# A nanobody against a Microviridae nonstructural protein

Let's begin with the surface this nanobody covers. The target is a nonstructural protein from an unclassified member of the Microviridae. It offers a hydrophobic patch drawn from strands, a loop and helices, bordered by polar and charged side chains. We have no binding measurements, so every structure and effect here is a computed prediction.

Here is the target: MLSKLFGIYDSKVGAWLQPFYSQSVGSAERAIERLVADPEHNFCQYASDFTLFELGSFDDATGLHSMLSTPHSLGLFVNYKRRNLEETAVSRVSG

And here is the starting nanobody: EVQLVESGGGLVQAGGSLRLSCAASGFTVSNNYMTWYRQAPGKEREWVAAIYSNGKTGYADSVKGRFTISRDNSKNTVYLQMNSLKPEDTAVYYCNVFLPLSVDDMRFYWGQGTQVTVSS

Modelled complex:
């Protein structure tokens, strides 16, 4: 099975947070949506400084990573912020 | 079990200094994204400073040049050196670690906080 590897990059500091795995881009993106929803955390307060990247994959049959030649941007955290509960519900229907 | 215990808060006159400590257990400070936050009465919790596993640091604009985040890996402890303190720095200060173990196990851990009071 392939797991996808993701990273969070802080462009203001020039540093990466600890990477994490997900089965899909969609699941990783939903996790970022949850992170940016907390107005008391810097992921919300400084959402324009953090970017989600796809970095590669891991195959549990071989034990090998296949890394992308360059990290692939999935967008700034600010792009994942919720506007409000009502807008969020309507947005899921349109997506 | 992940625990964070802040200490070093107190009452200080404006222009003074304090050093806060965050003793960590259940994870290794040097491998992780460690942060300080603060919360004044009636306000939302506000990010103050961060230190990354590679040793790079970041600061909120309101504290840049006055505060320094650091760590002592042998003591598994993060510090916040606060200089040139202002009454506006009065808050409860919290240590935090973000552990992004998986999409279903992305956790923030918070200490209990330590009170800093700056009198004019």
């Amino acid at each position: 099975m392939l797991s996808k590897l993701f990273g969070i990059y802080d462009s203001k500091v020039g540093a990466w947070l600890q990477p994490f795995y997900s089965q899909s881009v969609g699941s990783a993106e939903r996790a970022i949506e949850r992170l940016v929803a907390d107005p008391e955390h810097n992921f919300c307060q400084y959402a324009s400084d953090f970017t989600l990247f796809e970095l590669g994959s891991f195959d549990d049959a071989t034990g090998l990573h296949s890394m992308l030649s360059t990290p692939h941007s999935l967008g700034l955290f600010v792009n994942y912020k919720r506007r409000n509960l009502e807008e969020t519900a309507v947005s899921r229907v349109s997506g | 079990e992940v625990q964070l215990v802040e200490s070093g808060g107190g009452l200080v006159q404006a222009g003074g200094s304090l050093r806060l400590s965050c003793a960590a257990s259940g994870f290794t400070v040097s491998n992780n994204y460690m942060t300080w936050y603060r919360q004044a009465p009636g306000k939302e919790r506000e990010w103050v400073a961060a230190i990354y596993s590679n040793g790079k640091t970041g600061y909120a604009d309101s504290v840049k040049g006055r505060f320094t985040i650091s760590r002592d890996n042998s003591k598994n402890t993060v510090y916040l050196q606060m200089n040139s303190l202002k009454p506006e720095d009065t808050a409860v200060y919290y240590c935090n670690v973000f552990l992004p173990l998986s999409v279903d196990d992305m956790r923030f851990y918070w200490g209990q906080g330590t009170q800093v009071t700056v009198s004019s």

Numbering is sequential along each chain and follows no antibody scheme. At the outset, the binder's CDR2 lies against target Asp10, Val13, Ala15 and Leu17, its CDR3 covers target Phe20, Leu35 and Phe43, and its framework meets target His41, Asn42 and Tyr46.

Each step changes the binder and is compared with the reference, the leading design at that point.

## Asparagine at 100

With asparagine in place of Pro100, predicted binding is essentially unaffected. This CDR3 proline only grazes target Gln18, Pro19 and Phe20. Asparagine adds a hydrogen bond to the Gln18 backbone, but apparently gains little by it, so we keep the starting design.

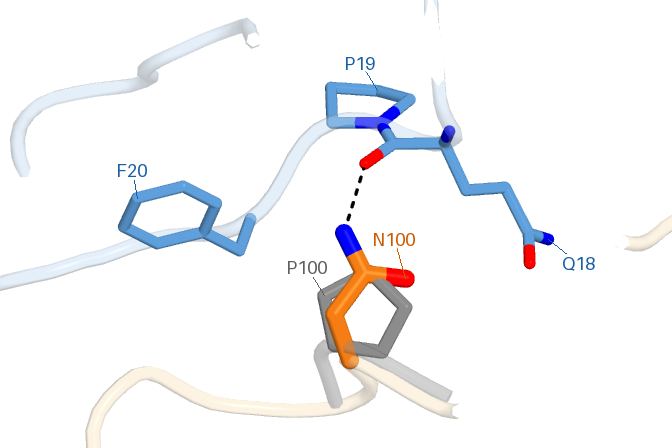
Asparagine in place of Pro100 beside target Gln18, Pro19 and Phe20, with the old side chain gray, the new one orange and the target's residues blue. The close-ups each come from a single predicted structure, whose polar contacts are dashed; the text counts only contacts that most of the models share.

## Leucine at 106

The variant with leucine in place of Met106 is expected to lose much of its affinity. Both CDR3 side chains touch target Phe20, Ala31 and Leu35, so the contacts don't explain the drop. Perhaps flexible methionine fits where a branched chain cannot settle. Methionine stays.

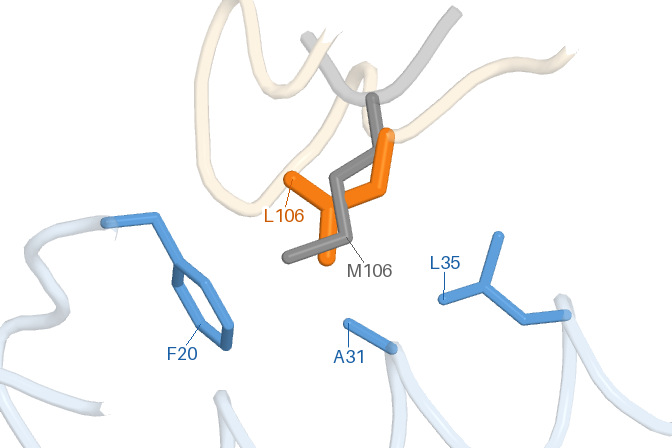
Leucine in place of Met106, with target Phe20, Ala31 and Leu35.

## Glutamine at 100

Glutamine in place of Pro100 is predicted to enhance affinity over the reference. It hydrogen-bonds to the backbone of target Gln18, while binder Met106 loses touch with target Ala31. Asparagine makes that bond too, so the bond alone cannot explain the gain, though glutamine's extra reach may help. This becomes our reference.

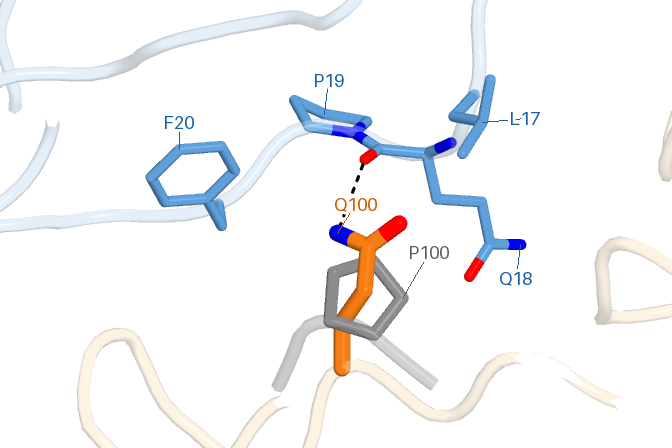
Glutamine in place of Pro100, with target Leu17, Gln18, Pro19 and Phe20.

## Threonine at 31, valine at 52, leucine at 57, isoleucine at 58

Predicted affinity with threonine in place of Asn31, valine in place of Tyr52, leucine in place of Thr57 and isoleucine in place of Gly58: sharply reduced. The variant has no reliable placement on the target, so we can read only the old contacts.

Binder Asn31 bonds through its backbone to target Gln18, and positions 57 and 58 just brush target Val13. Tyr52 has most to lose, hydrogen-bonding to target Asp10 and lying against Val13, Ala15, Trp16 and Leu17. It is a suspect, but nothing isolates it. We discard the set.

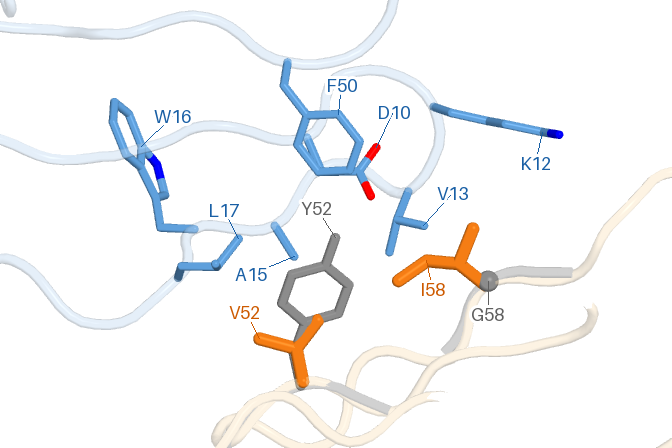
Valine in place of Tyr52 and isoleucine in place of Gly58, laid onto the earlier design's pose, with target Asp10, Lys12, Val13, Ala15, Trp16, Leu17 and Phe50.

## Valine at 52, leucine at 98, lysine at 100, isoleucine at 103

With valine in place of Tyr52, leucine in place of Phe98, lysine in place of Gln100 and isoleucine in place of Val103, predicted binding suffers badly. Val52 keeps only target Val13 and Ala15, and Leu98 no longer reaches target Leu17. Lys100 moves to target Phe20 and Tyr21, while Ile103 gives up Phe20 and a backbone bond to target Arg34. Losing the aromatic rings plausibly uncovers the hydrophobic patch, though the blame may be shared. The reference stands.

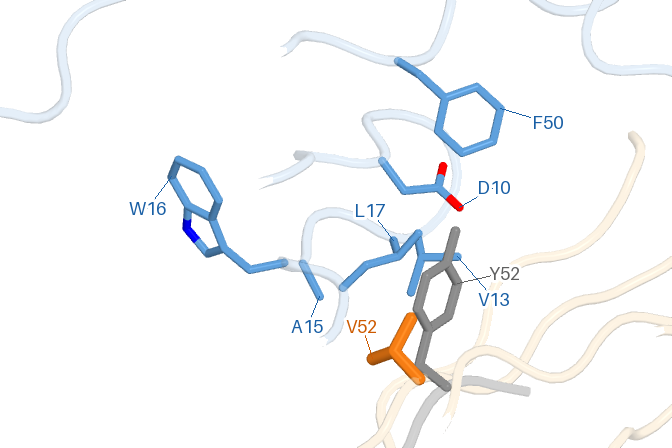
Valine in place of Tyr52, with target Asp10, Val13, Ala15, Trp16, Leu17 and Phe50.

## Proline at 57, phenylalanine at 59

The variant with proline in place of Thr57 and phenylalanine in place of Tyr59 is expected to gain affinity. Position 57 still only skims target Val13, and position 59 loses its faint contact with target Lys12. Elsewhere, binder Asn32 and Tyr33 now bond to target Gln18, while Gln100 shifts to target Phe20 and the Tyr21 backbone. The benefit seems indirect, perhaps through the shape of CDR2. We carry both changes forward.

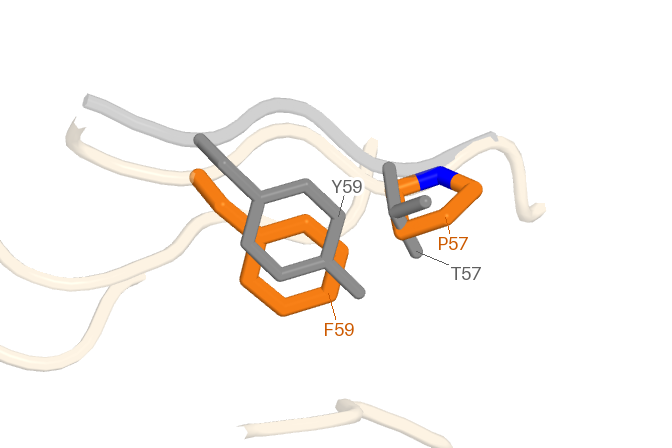
Proline in place of Thr57 and phenylalanine in place of Tyr59, with no target residue close enough to draw.

## Arginine at 31, lysine at 33, phenylalanine at 106, tyrosine at 108

Arginine in place of Asn31, lysine in place of Tyr33, phenylalanine in place of Met106 and tyrosine in place of Phe108 are together predicted to reduce affinity greatly. Arg31 stays peripheral. Lys33 still touches target Leu17 but loses the bonds to target Gln18 and Asn42. Phe106 adds contact with target Ala31, and Tyr108 bonds to the backbone of target Leu35. A charge beside Leu17 may outweigh those additions, but we can't separate the effects, and we keep none of these changes.

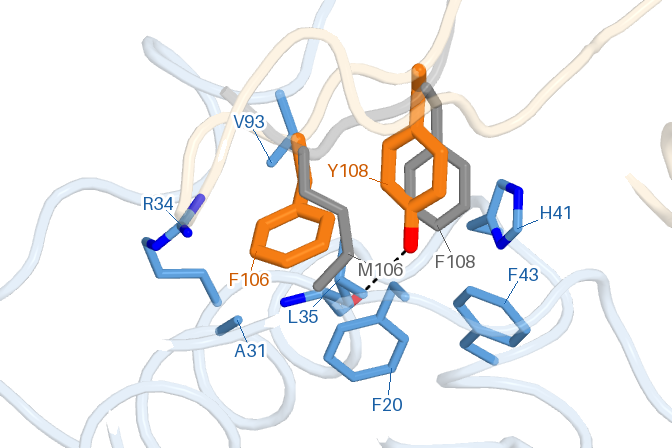
Tyrosine in place of Phe108 and phenylalanine in place of Met106, with target Phe20, Ala31, Arg34, Leu35, His41, Phe43 and Val93.

## Alanine at 57, threonine at 98, leucine at 103 and 108

Modelled affinity with alanine in place of Pro57, threonine in place of Phe98, and leucine in place of both Val103 and Phe108: much reduced. Ala57 remains marginal, Leu103 meets target Tyr21, Ser22 and Gln23, and Leu108 keeps its predecessor's partners and adds target Asp38. Small, polar Thr98, however, lets go of target Ile8 and Leu17, which may be the main cost. We stay with the reference.

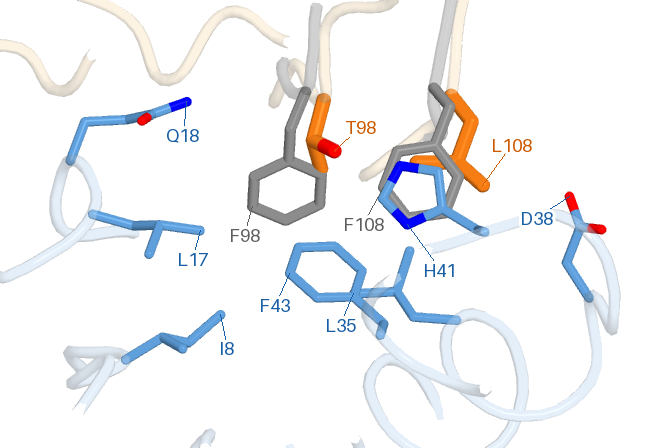
Threonine in place of Phe98 and leucine in place of Phe108, with target Ile8, Leu17, Gln18, Leu35, Asp38, His41 and Phe43.

## Tyrosine at 32, isoleucine at 100

With tyrosine in place of Asn32 and isoleucine in place of Gln100, predicted binding hardly moves. Tyr32 rests against target Gln18 without the old hydrogen bond. Ile100 keeps target Phe20 but drops the bond to the Tyr21 backbone. Nonpolar contact seems able to stand in for these bonds, but without a gain the reference holds.

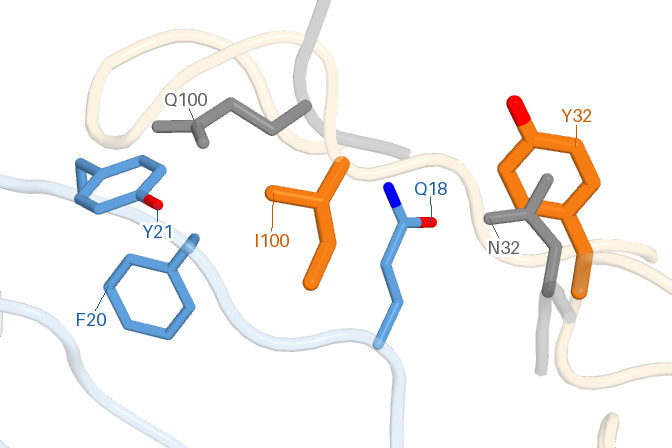
Isoleucine in place of Gln100 and tyrosine in place of Asn32, with target Gln18, Phe20 and Tyr21.

## Asparagine at 100, revisited

The variant with asparagine in place of Gln100 is expected to bind far more weakly. The shorter chain leaves target Phe20 and Tyr21 for the Gln18 backbone, and binder Asn32 and Tyr33 lose their bonds to Gln18. As before, asparagine does less well than glutamine, perhaps for lack of reach. We keep Gln100.

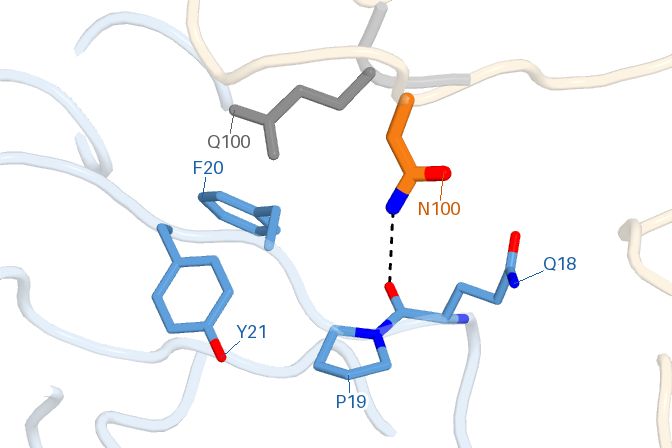
Asparagine in place of Gln100, with target Gln18, Pro19, Phe20 and Tyr21.

## Tyrosine at 32, methionine at 99, isoleucine at 100, aspartate at 108

Tyrosine in place of Asn32, methionine in place of Leu99, isoleucine in place of Gln100 and aspartate in place of Phe108 are together predicted to enhance affinity. Tyr32 only grazes target Gln18, Met99 has no lasting partner, and Ile100 lies against target Phe20. Asp108 gives up target Leu35 and Phe43 but hydrogen-bonds to His41, a natural partner for a carboxylate.

The binder also shifts, bringing framework Glu44 and Arg45 against target Glu40, despite the like charge on Glu44. Since Tyr32 and Ile100 were neutral as a pair, the gain probably involves Met99 or Asp108. All four enter the reference.

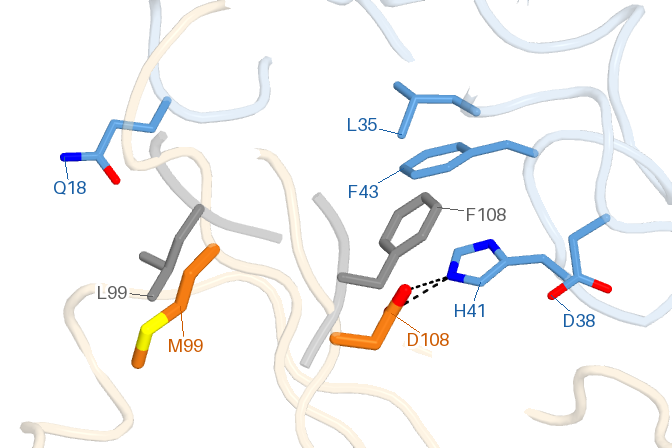
Aspartate in place of Phe108 and methionine in place of Leu99, with target Gln18, Leu35, Asp38, His41 and Phe43.

## Leucine at 98

Computed affinity with leucine in place of Phe98: greatly reduced. The ring spans target Leu17, Leu35 and Phe43, whereas leucine holds only Phe43. Binder Ile100 picks up Leu17, evidently without compensating. This change comes alone, so it is our clearest evidence that the patch favors a large ring. Phe98 stays.

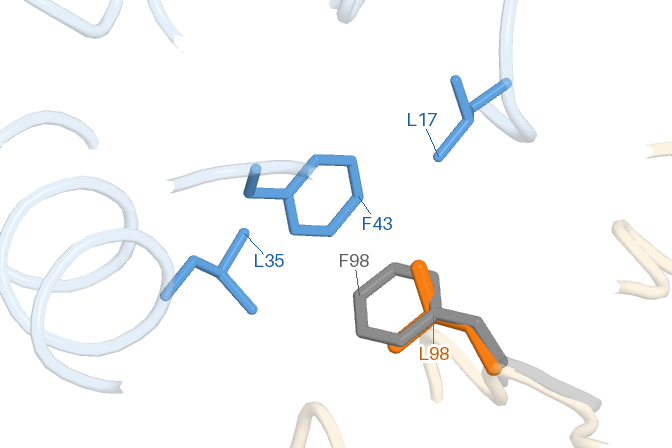
Leucine in place of Phe98, with target Leu17, Leu35 and Phe43.

## Leucine at 100

With leucine in place of Ile100, predicted binding suffers heavily. Both isomers touch target Phe20, but binder Met106 now loses that ring, and binder Val103 loses target Ser27. The different branching may unsettle the rest of CDR3. We keep isoleucine.

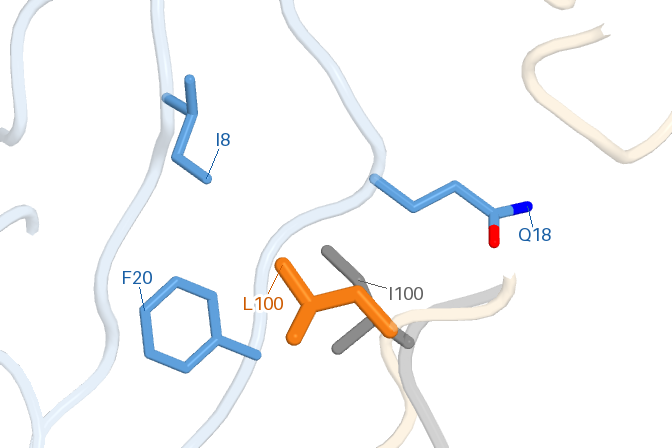
Leucine in place of Ile100, with target Ile8, Gln18 and Phe20.

## Glycine at 54

The variant with glycine in place of Asn54 is expected to keep about the same affinity. This CDR2 asparagine only brushes target Ala15, and glycine makes no steady contact, so there seems little to lose. The reference is unchanged.

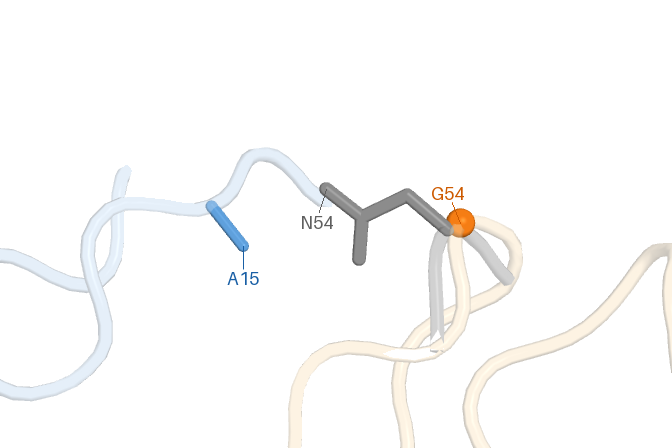
Glycine in place of Asn54, with target Ala15.

## Phenylalanine at 52, isoleucine at 98, asparagine at 104, glutamate at 108

Phenylalanine in place of Tyr52, isoleucine in place of Phe98, asparagine in place of Asp104 and glutamate in place of Asp108 are together predicted to cut affinity steeply. Lacking the hydroxyl, Phe52 cannot bond to target Asp10, and Ile98 retains only target Phe43. Asn104 trades a salt bridge with target Arg34 for a hydrogen bond. Glu108 bonds to target Asn42 instead of His41, and the binder shifts. The loss of the ring at 98 is a likely contributor, and we leave the set behind.

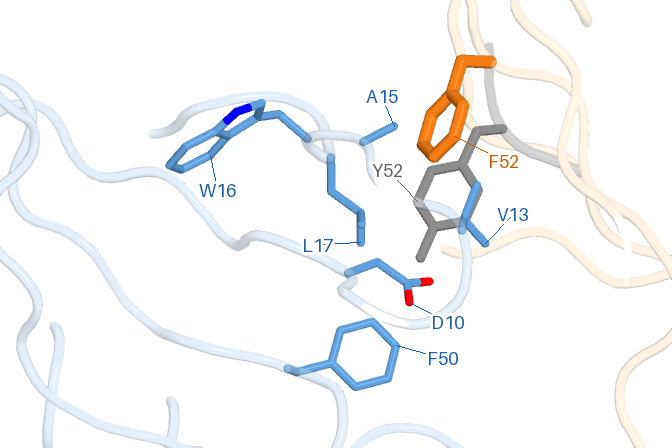
Phenylalanine in place of Tyr52, with target Asp10, Val13, Ala15, Trp16, Leu17 and Phe50.

## Leucine at 59

Predicted affinity with leucine in place of Phe59: essentially unchanged. Either side chain makes only glancing contact with target Lys12. Binder Lys64 comes near that like charge at no evident net cost. Phe59 stays.

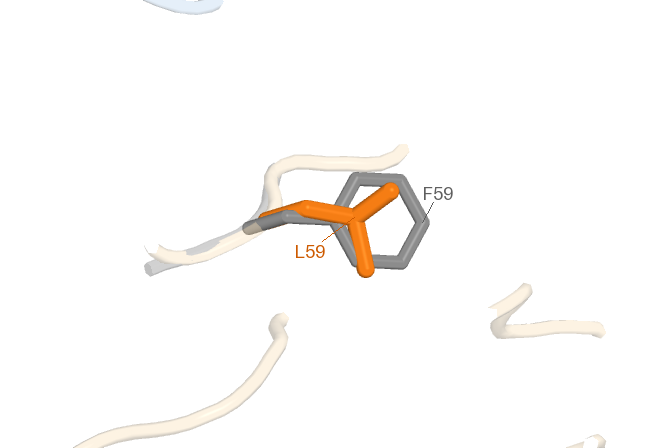
Leucine in place of Phe59, with no target residue close enough to draw.

## The overall best design and what the target favors

The best design is the one from step eleven, carrying Tyr32, Pro57, Phe59, Met99, Ile100 and Asp108. It is predicted to bind far better than the start, with a confidently modelled interface.

Its sequence is: EVQLVESGGGLVQAGGSLRLSCAASGFTVSNYYMTWYRQAPGKEREWVAAIYSNGKPGFADSVKGRFTISRDNSKNTVYLQMNSLKPEDTAVYYCNVFMILSVDDMRDYWGQGTQVTVSS

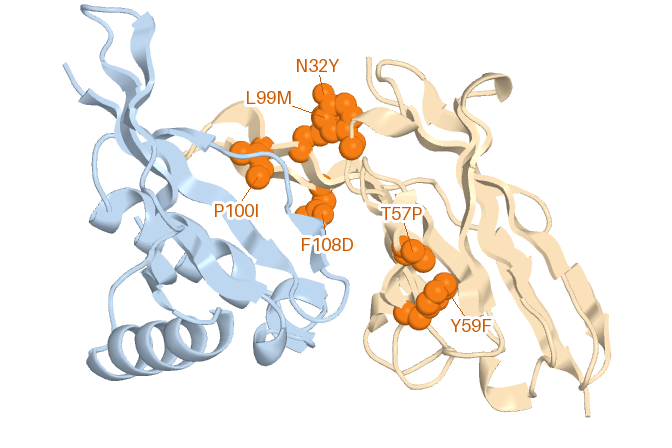
The whole final complex, with the target pale blue, the binder pale orange and the side chains that differ from the start as orange spheres.

So what does this target want? The predictions favor a hydrophobic center, with binder Phe98 across target Leu17, Leu35 and Phe43, and with Ile100 and Met106 around target Phe20. Shape matters, because leucine alone at any of these positions is predicted to weaken binding greatly.

Around that center, they favor tyrosines that both pack and hydrogen-bond: binder Tyr52 at target Asp10, and Tyr33 and Tyr37 at target Asn42. Binder Trp47 covers target Tyr46. At the rim, the favored design pairs binder Asp104 with target Arg34, Asp108 with His41, Asp61 with Lys12, and Arg45 with Asp38 and Glu40, though no step tests these pairings singly.

Binder positions 54 and 59 tolerate the single changes tried. The predictions argue against shrinking the ring at 98 or putting asparagine at 100 and, less certainly because other changes came along, against replacing Tyr33 or Tyr52.